# Reshaping a nanobody against a helix-turn-helix regulator

The target was a helix-turn-helix transcriptional regulator from Mycolicibacterium, possibly a single domain of the full protein. Its site spanned several helices and an acidic loop joining two of them.

Target sequence: GLLMHHLVEEIYSVADRDDAIARLLTDSVAETMRLLIRDKYAEAPPKSREHRTFDTRTRTMLVDYLNDSLDSDIHLDALAQLTGMSVHAFIGAFRRAFHTTPYQFLLDLRIDRAKTLLLTTQQTVAEIASSVGFSTPSHFATAFRRRVGISPSIYRHRS

Starting nanobody: EVQLVESGGGVVQPGGSLRLSCAASGFTLSKYGMYWYRQAAGIERELIAAILKSGNAYYVDSVKGRFTISRDNSENTMYLQMNSLRAEDTGLYYCARLRRGGRGLVTSDTADSWGQGTLVTVSS

Folding the sequences together gives this model.
């Protein structure tokens, strides 16, 4: 409902940040969303739909869709509908299949694309950050170092 | 100045076919993800198909294998070929341009532009 919409908007409000405050906010909002979903469905019996998993075709489709959308908004309700699930069931199935949230998985894909661009093009770090969907080079550099272990500049020159 | 105009709807018997068109103006259609939605009486719009900037197409299960989304970049037009139509396919069909931004996840309105819709009626 409206509350869930605002909680997802809060995650979006810090999407370009990877500092400790942004991580705490994102984790807190995600926990709030999980509790609201659990409370809303507290009396529902566990059924096969709540425990649906993604088959190989669906997992491939989700990765392809997310890779096609790196520099765009990701519409969680649309992804849920494409998989034939409620948003609640989709979030659960995604975590089971990919061991992370859709947003964190998107960040991983953005960093993977950035690694390729750093090694195969002459684009600046700032140009690469923008092309893979980061609003600032600073956020990109932080997210890259956290996930790769070294700065984008060092990564480019190692090879 | 951004406009989307759907056409091609009509009355068809079960098992029949229709081809819907979505003519775009004010923007280059191939630079955006595009969606088809449908709305049956008394229910909310539902996503049925998407074509992303790459040209890759995605469908909900209820239309997979029966509907094909495509685009013609020279005409700045997107299409929905609908085959093997069923009574439950009756509704108002809309094309929509996928909202672009740099923020990542959005659960609200998926589109920033909509057409007025074209009516498809499947009746015996």
């Amino acid at each position: 409902g409206l509350l869930m919409h605002h909680l997802v908007e809060e995650i979006y409000s810090v999407a370009d940040r990877d500092d400790a405050i942004a991580r705490l906010l994102t984790d807190s909002v995600a926990e709030t969303m999980r509790l609201l979903i659990r409370d809303k469905y507290a009396e529902a019996p566990p059924k096969s739909r709540e425990h649906r998993t993604f088959d190989t075709r669906t997992r491939t489709m989700l990765v392809d869709y997310l890779n096609d959308s790196l520099d765009s908004d990701i519409h969680l309700d649309a992804l849920a509908q494409l998989t034939g699930m409620s948003v609640h069931a989709f979030i659960g199935a995604f975590r089971r299949a990919f061991h992370t949230t859709p947003y964190q998985f998107l960040l991983d894909l953005r960093i993977d694309r950035a690694k390729t661009l750093l090694l195969t093009t002459q684009q600046t770090v700032a140009e690469i950050a923008s092309s893979v969907g980061f609003s600032t080079p600073s956020h990109f550099a932080t997210a890259f170092r956290r996930r790769v272990g070294i700065s984008p500049s060092i990564y480019r020159h190692r090879s | 100045e951004v406009q989307l105009v759907e056409s091609g709807g009509g009355v068809v018997q079960p098992g029949g076919s229709l081809r819907l068109s979505c003519a775009a103006s004010g923007f280059t259609l191939s630079k955006y993800g595009m969606y088809w939605y449908r709305q049956a009486a008394g229910i909310e719009r539902e996503l049925i198909a998407a074509i992303l900037k790459s040209g890759n197409a995605y469908y909900v299960d209820s239309v997979k294998g029966r509907f094909t989304i495509s685009r013609d970049n020279s005409e700045n037009t997107m299409y929905l070929q609908m085959n093997s139509l069923r009574a439950e396919d009756t509704g108002l069909y809309y094309c929509a341009r996928l909202r672009r931004g740099g923020r990542g996840l959005v659960t609200s309105d998926t589109a920033d532009s909509w057409g007025q819709g074209t009516l498809v009626t499947v009746s015996s």

Residues are numbered sequentially along each chain, without an antibody numbering scheme. At the start, the binder's CDR2 loop lay against target Tyr65, Asp68 and Asp71, while its CDR3 loop ran along target Asp73 to Leu76. All structures and binding outcomes here were predicted by a model, not measured. Each mutant was built on the working design, the best so far, and compared with it.

## 1. Lys53→Arg

Lys53, in the binder's CDR2, formed a salt bridge with target Asp71. With arginine there, the mutant came out ahead in the prediction and became the working design.

Arg53 kept that salt bridge and added one to target Asp68, also packing against it and hydrogen bonding to its backbone. Arginine's broad guanidinium group probably spanned the neighboring acids more easily than lysine's amine.

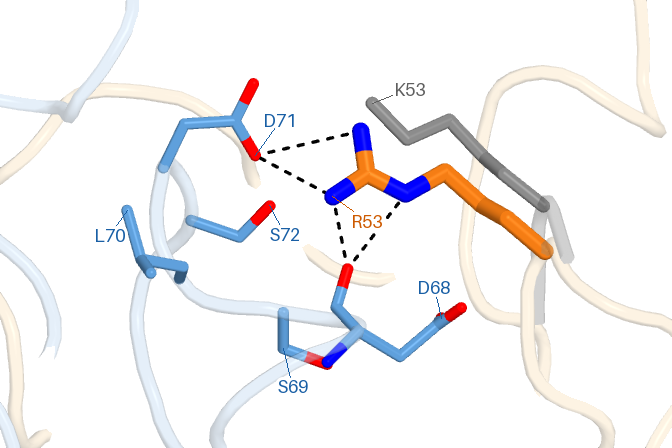
Lys53→Arg is shown with the old side chain in gray, the new one in orange and target residues Asp68 through Ser72 in blue. The close-ups each come from a single predicted structure, whose polar contacts are dashed; only those that persist from model to model count as bonds in the text.

## 2. Tyr59→Gln

Tyr59 of CDR2 only grazed target Leu82. The glutamine mutant was predicted to bind worse and was set aside.

Gln59 made the same marginal contact, but binder Leu52, Asn56 and Tyr58 lost interactions with target Asp64. The tyrosine may have helped position its neighbors, since its own target contact did not explain the result.

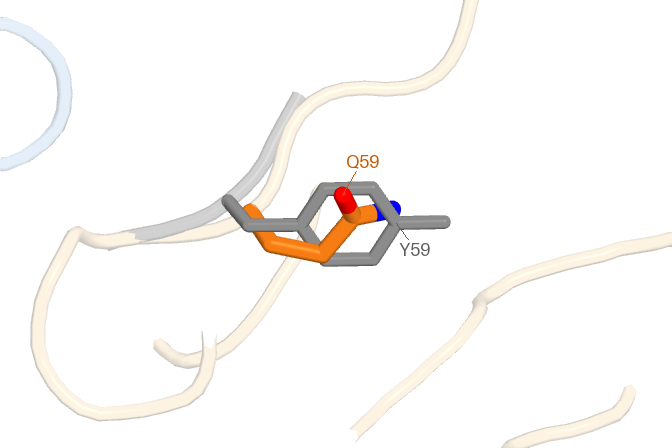
Tyr59→Gln is shown with the old binder overlaid on the new pose and no target residue near enough to draw.

## 3. Arg53→Asn/Arg103→Ile

Binder Arg53 paired with target Asp68 and Asp71, while Arg103 in CDR3 brushed target Tyr12 and Asp73. This mutant was predicted to bind better, and both changes were carried forward.

Asn53 hardly reached the target, but binder Ser54 and Asn56 gained hydrogen bonds to target Asp68. Ile103 settled against target Ile11, Met33 and Asp73, its backbone bonding to Arg34 and Asp73. A branched hydrocarbon plausibly suited the nonpolar part of that patch better than a charged group, though this mutant alone could not divide the credit.

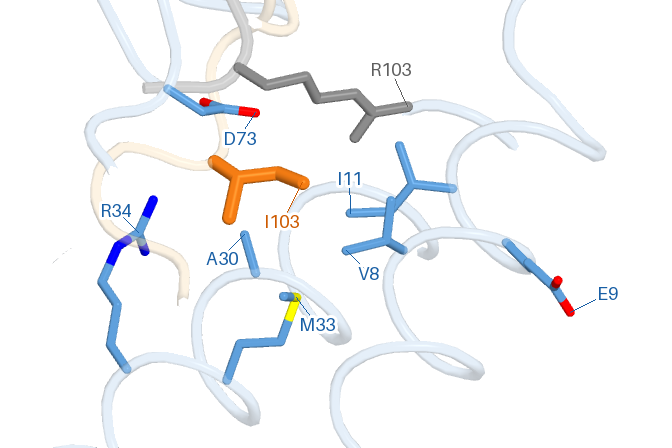
Arg103→Ile is shown among target Ile11, Ala30, Met33, Arg34 and Asp73.

## 4. Thr107→Ser

Thr107 in CDR3 made only glancing contact with target His75 and Asp77. Serine put the mutant far behind in the prediction, so threonine stayed.

Ser107 skimmed target Gly1 and His75, and binder Ser54 and Asn56 lost their hydrogen bonds to target Asp68. The local contacts did not explain so large an effect, though threonine's branched side chain may have helped shape the loop.

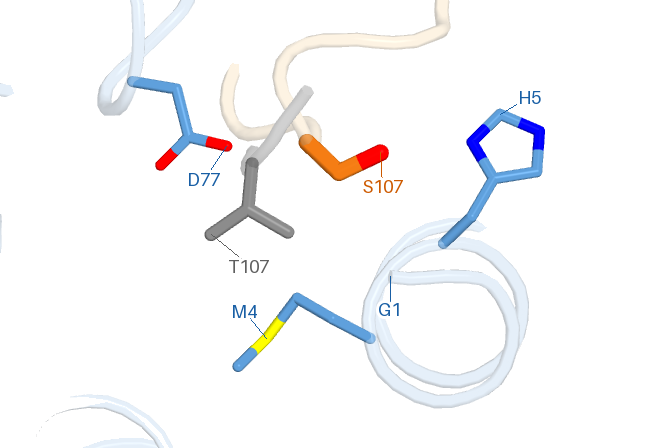
Thr107→Ser is shown with target Gly1, Met4, His5 and Asp77.

## 5. Leu105→His/Asp109→Ser

In CDR3, Leu105 rested against target Ile74, Pro102 and Tyr103, and Asp109 hydrogen bonded to the backbone of target Gly1. Predicted binding was much worse, and neither change was kept.

The binder shifted. His105 made backbone hydrogen bonds to target Asp73 and Ile74 but lacked leucine's packing, while Ser109 scarcely met the target. A polar ring probably fitted the hydrophobic patch poorly, although losing the aspartate could also have mattered.

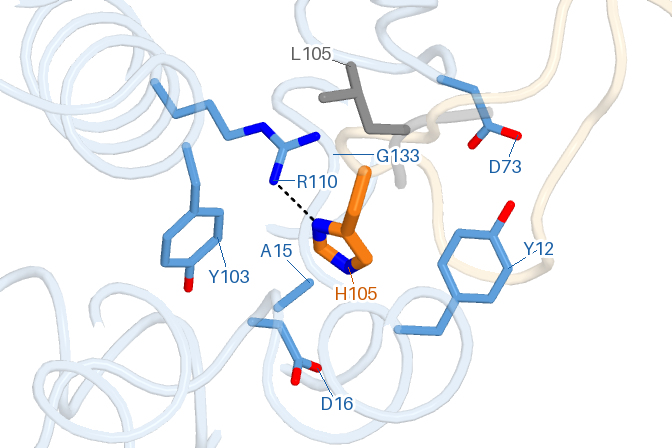
Leu105→His is shown with target Tyr12, Asp73, Tyr103 and Arg110, the old binder overlaid on the new pose.

## 6. Asn53→Arg

Binder Asn53 lay just within reach of target Asp68 and Asp71. Restoring arginine, now alongside Ile103, left the mutant far behind in the prediction, and the working design kept asparagine.

Arg53 regained its salt bridges to those acids, but binder Asn56 and Tyr58 lost their hydrogen bonds to target Asp68. Arginine had outperformed lysine earlier, yet here it seemed to disturb a network that the smaller asparagine left intact. A residue's own contacts can come at its neighbors' expense.

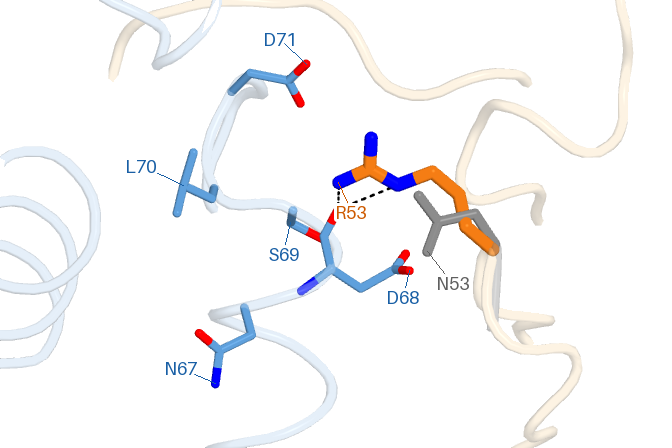
Asn53→Arg is shown beside target Asn67 through Asp71, with the old binder superimposed on the new pose.

## 7. Arg100→Ser/Thr110→Ile

Arg100 of CDR3 formed a salt bridge with target Asp71, and binder Thr110 leaned on target Met4 and Val8. The mutant was predicted to bind far worse and was dropped.

The pose moved, and neither new residue held a steady target contact. Serine could not replace the charge pairing, and isoleucine may have been too bulky for threonine's place. Either change could have been responsible.

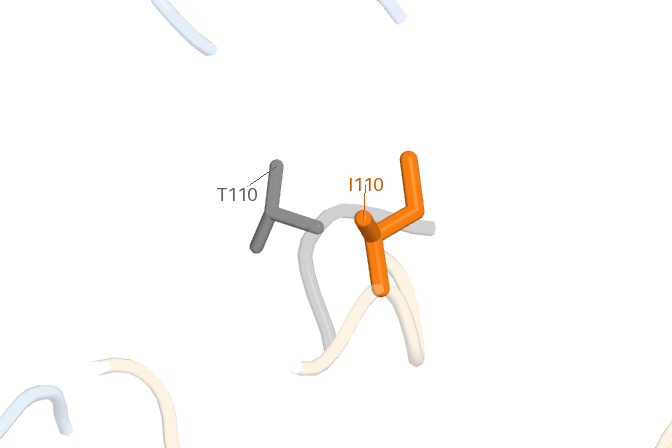
Thr110→Ile is shown with the old binder overlaid on the new pose and no target residue within drawing range.

## 8. Val106→Ile/Ser108→Thr

In CDR3, Val106 packed against target Asp73 and His75 and paired its backbone with those of target Ile74 and Leu76. Binder Ser108 hydrogen bonded to target Asp77. Together the changes came out far behind in the prediction and were discarded.

Ile106 retained only the packing against His75, and Thr108 had no lasting contact. Each change added just one carbon, suggesting that at least one of these positions had little room to spare.

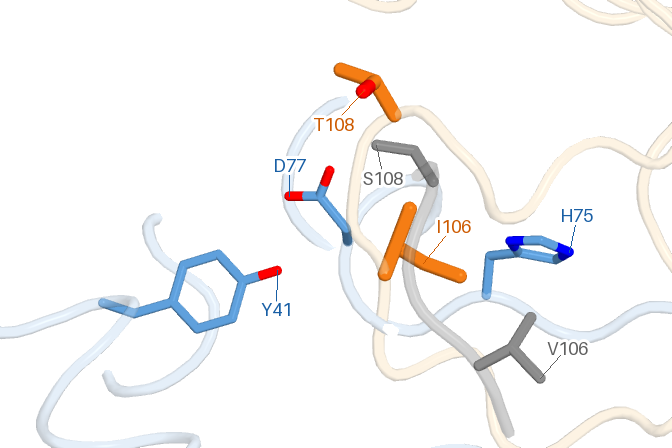
Val106→Ile/Ser108→Thr is shown with target Tyr41, His75 and Asp77, the old binder placed on the new pose.

## 9. Gly33→Val

Gly33 in CDR1 had no consistent contact with the target. With valine, the nanobody was predicted to bind much worse, so glycine remained.

Val33 lightly touched target Tyr65 and Ser69. Binder Tyr58 lost its packing against that tyrosine and, like Asn56, its hydrogen bond to target Asp68. The added bulk may have nudged CDR2 out of place.

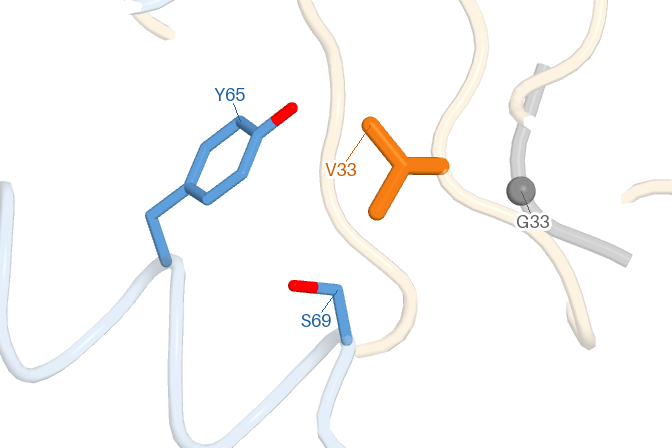
Gly33→Val is shown next to target Tyr65 and Ser69.

## 10. Arg99→Tyr/Gly102→Arg

Arg99 in CDR3 lay against target Val8 and Tyr12 and shared a backbone hydrogen bond with Asp73. The backbone of binder Gly102 bonded to target Arg34 and Gly133. The prediction placed this mutant far behind, leaving the working design unchanged.

In a shifted pose, Tyr99 touched only target Val8, while Arg102 packed against target Tyr12 and Ser135. The old backbone bonds were gone, perhaps because the loop needed glycine's flexibility, arginine's reach at position 99, or both.

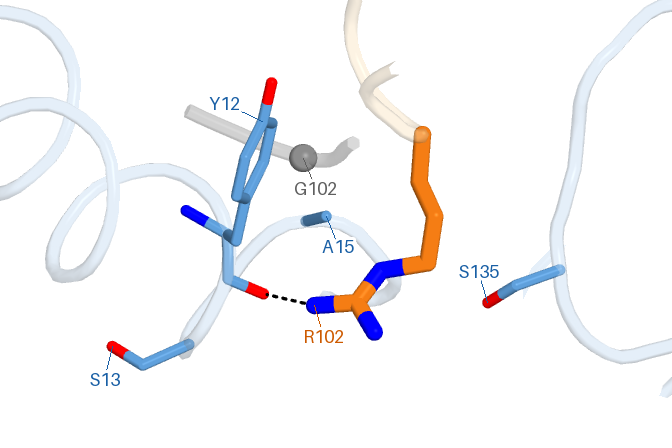
Gly102→Arg is shown with target Tyr12, Ser13, Ala15 and Ser135, the old binder overlaid on the new pose.

## 11. Thr107→His

Binder Thr107 sat at the fringe of target His75 and Asp77. The histidine mutant was predicted to bind far worse and was not retained.

The model could not place this binder reliably, so its contacts could not be read. With both a smaller and a larger replacement faring badly, a role for threonine in shaping the loop seemed plausible.

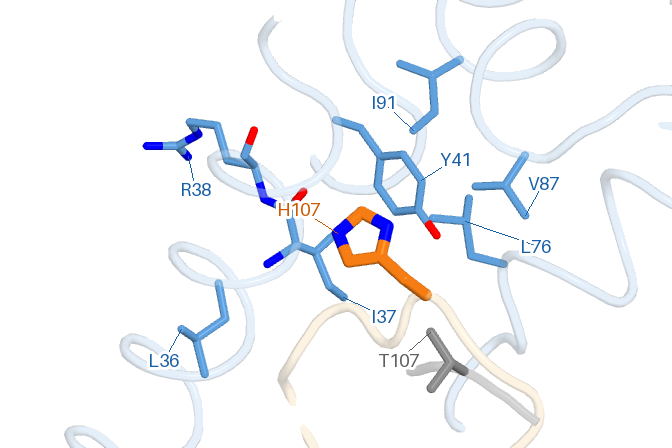
Thr107→His is shown on the earlier design's pose, near target Ile37, Tyr41, Leu76 and Val87.

## 12. Gly101→Arg

Gly101 in CDR3 shared a backbone hydrogen bond with target Asp71. Arginine came out ahead in the prediction and joined the working design.

Arg101 preserved that bond, hydrogen bonded to target Ser130 and packed against Ser130 and Gly133. Binder Gly102 lost its backbone bond to the latter. The long side chain probably more than repaid that loss by reaching additional surface from the same backbone anchor.

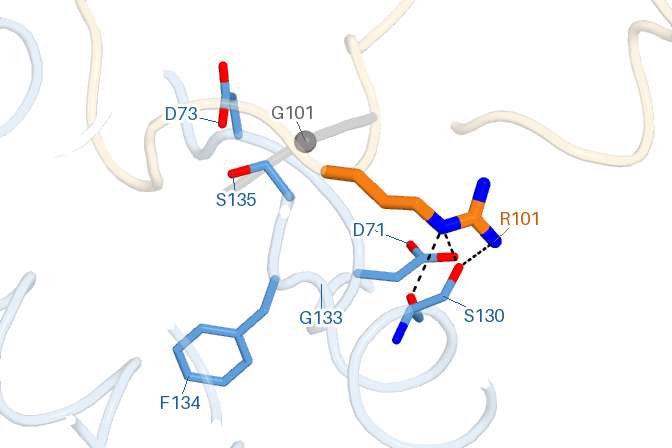
Gly101→Arg is shown with target Asp71, Asp73, Ser130 and Gly133.

## 13. Arg101→Gly/Gly104→Ile

Binder Arg101 engaged target Asp71, Ser130 and Gly133, and the backbone of binder Gly104 bonded to target Asp73 and Ile74. This mutant was predicted to bind worse, so the working design stood.

The pose changed, and Gly101 bonded through its backbone to target Asp73. Ile104 found hydrophobic packing against target Leu76, Tyr103 and Leu106 but lacked glycine's backbone bonds, and binder Ile103 lost contact with target Met33. Since the mutant also undid a favorable change, isoleucine's own effect remained uncertain.

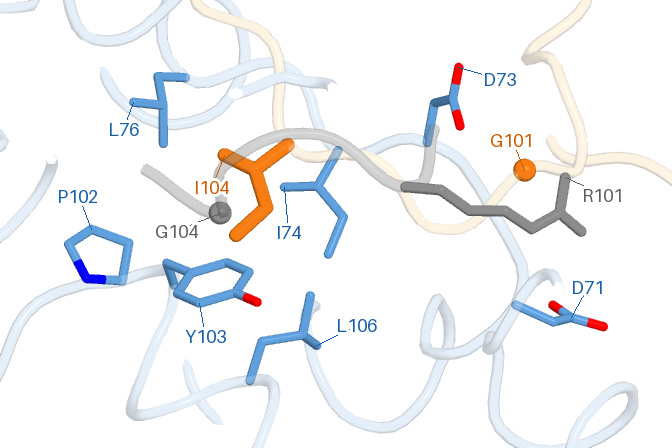
Arg101→Gly/Gly104→Ile is shown with target Asp73, Ile74, Leu76, Tyr103 and Leu106.

## 14. Leu52→Gly/Ser54→Thr

In CDR2, Leu52 covered target Tyr65, Asp68 and Ser69, and Ser54 hydrogen bonded to target Asp68. The pair fell far behind in the prediction and was left out.

Thr54 kept the hydrogen bond and added packing, but Gly52 made almost no contact, and binder Arg101 lost its hold on target Ser130 and Gly133. Removing leucine's bulk was a likely cause, though it was not tested alone.

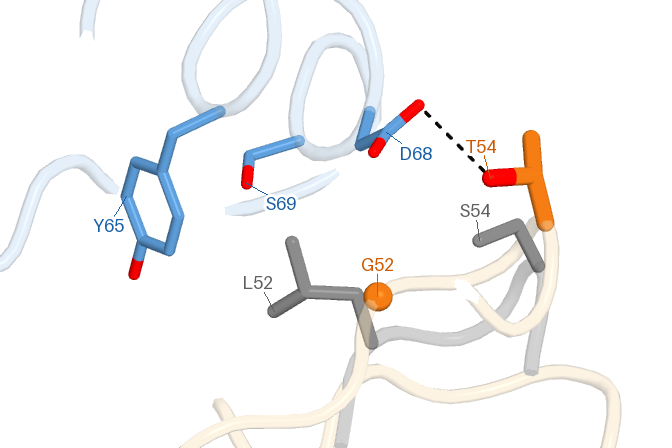
Leu52→Gly/Ser54→Thr is shown against target Tyr65, Asp68 and Ser69.

## 15. Ile103→Arg

Ile103 in CDR3 nestled among target Ile11, Ala30 and Met33, its backbone bonded to Asp73. Returning to arginine made predicted binding much worse, and isoleucine was kept.

Arg103 left that patch to pack against and hydrogen bond with target Tyr12. The binder shifted, and its Arg100 and Arg101 lost their bonds to target Asp71. This single change supported the inference that a hydrophobic residue here anchored the loop.

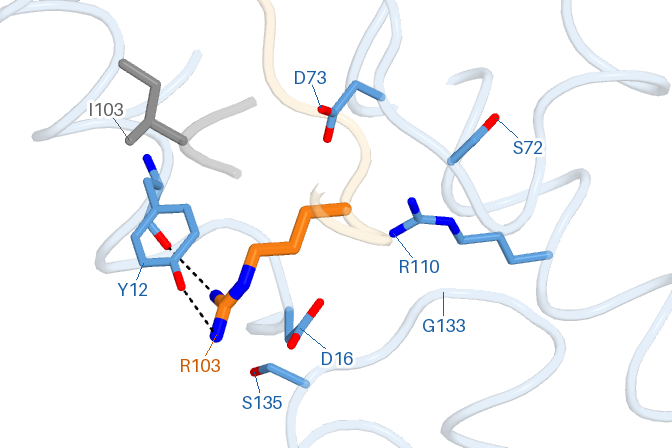
Ile103→Arg is shown with target Tyr12, Asp16 and Asp73, the old binder superimposed on the new pose.

## 16. Asn53→Arg

With Arg101 now in the binder, Asn53 still only brushed target Asp68 and Asp71. The arginine mutant came out far behind in the prediction and was not adopted.

Arg53 again formed salt bridges to those acids, but the pose shifted. Binder Leu52, Asn56 and Tyr58 gained contacts with target Asp64 while losing ones with Ser69, Asp68 and Tyr65, respectively. As in mutant 6, arginine appeared to unsettle the rest of CDR2.

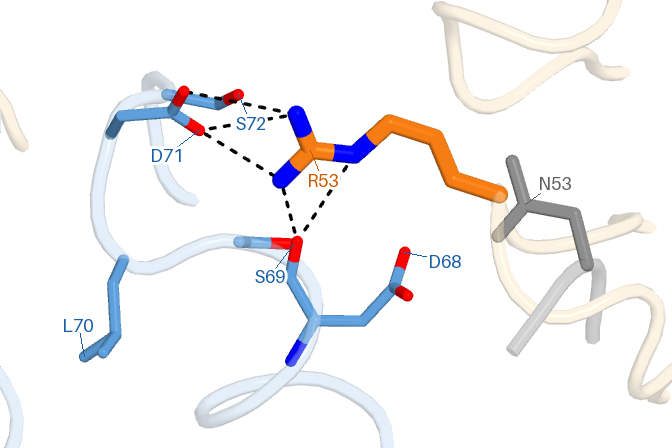
Asn53→Arg is shown alongside target Asp68 through Ser72.

## The final design and what the target favored

Mutant 12 was the best overall. It differed from the start by Lys53→Asn/Gly101→Arg/Arg103→Ile and was predicted to bind far better, with a confidently modeled interface.

Final sequence: EVQLVESGGGVVQPGGSLRLSCAASGFTLSKYGMYWYRQAAGIERELIAAILNSGNAYYVDSVKGRFTISRDNSENTMYLQMNSLRAEDTGLYYCARLRRRGIGLVTSDTADSWGQGTLVTVSS

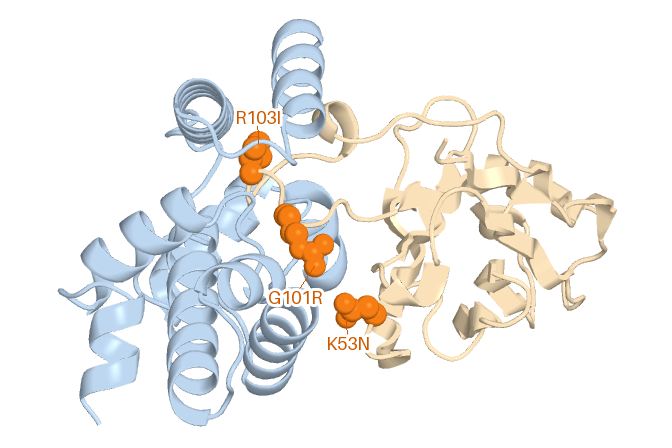
The whole final complex is shown with the target in pale blue, the binder in pale orange and the side chains that differ from the start as orange spheres.

In CDR3, the predictions favored a backbone that hydrogen bonded along target Asp71 to Asp77, flanked by hydrophobic anchors. The clearest was Ile103, against target Ile11, Ala30 and Met33. Arginine was preferred to glycine at binder position 101, where it reached target Ser130. Paired changes also suggested keeping aliphatic Leu105 and Val106, small polar Ser108, glycines at 102 and 104, and positive charges at Arg99 and Arg100, opposite target Glu9 and Asp71.

In CDR2, the predictions favored hydrophobic bulk at Leu52 and hydrogen bonds from Ser54, Asn56 and Tyr58 to target Asp68, with a modest, neutral asparagine at 53. Binder Tyr35 bonded to target Tyr65, and framework Leu47 and Val60 lay against target Gln81 and Leu82, but those binder positions were never varied.

The changes to avoid in this design, according to the predictions, were arginine at binder position 53 or 103, valine at 33, glutamine at 59, and serine or histidine at 107. Several of these replaced residues that hardly touched the target, so each change was best judged by its effect on the whole interface.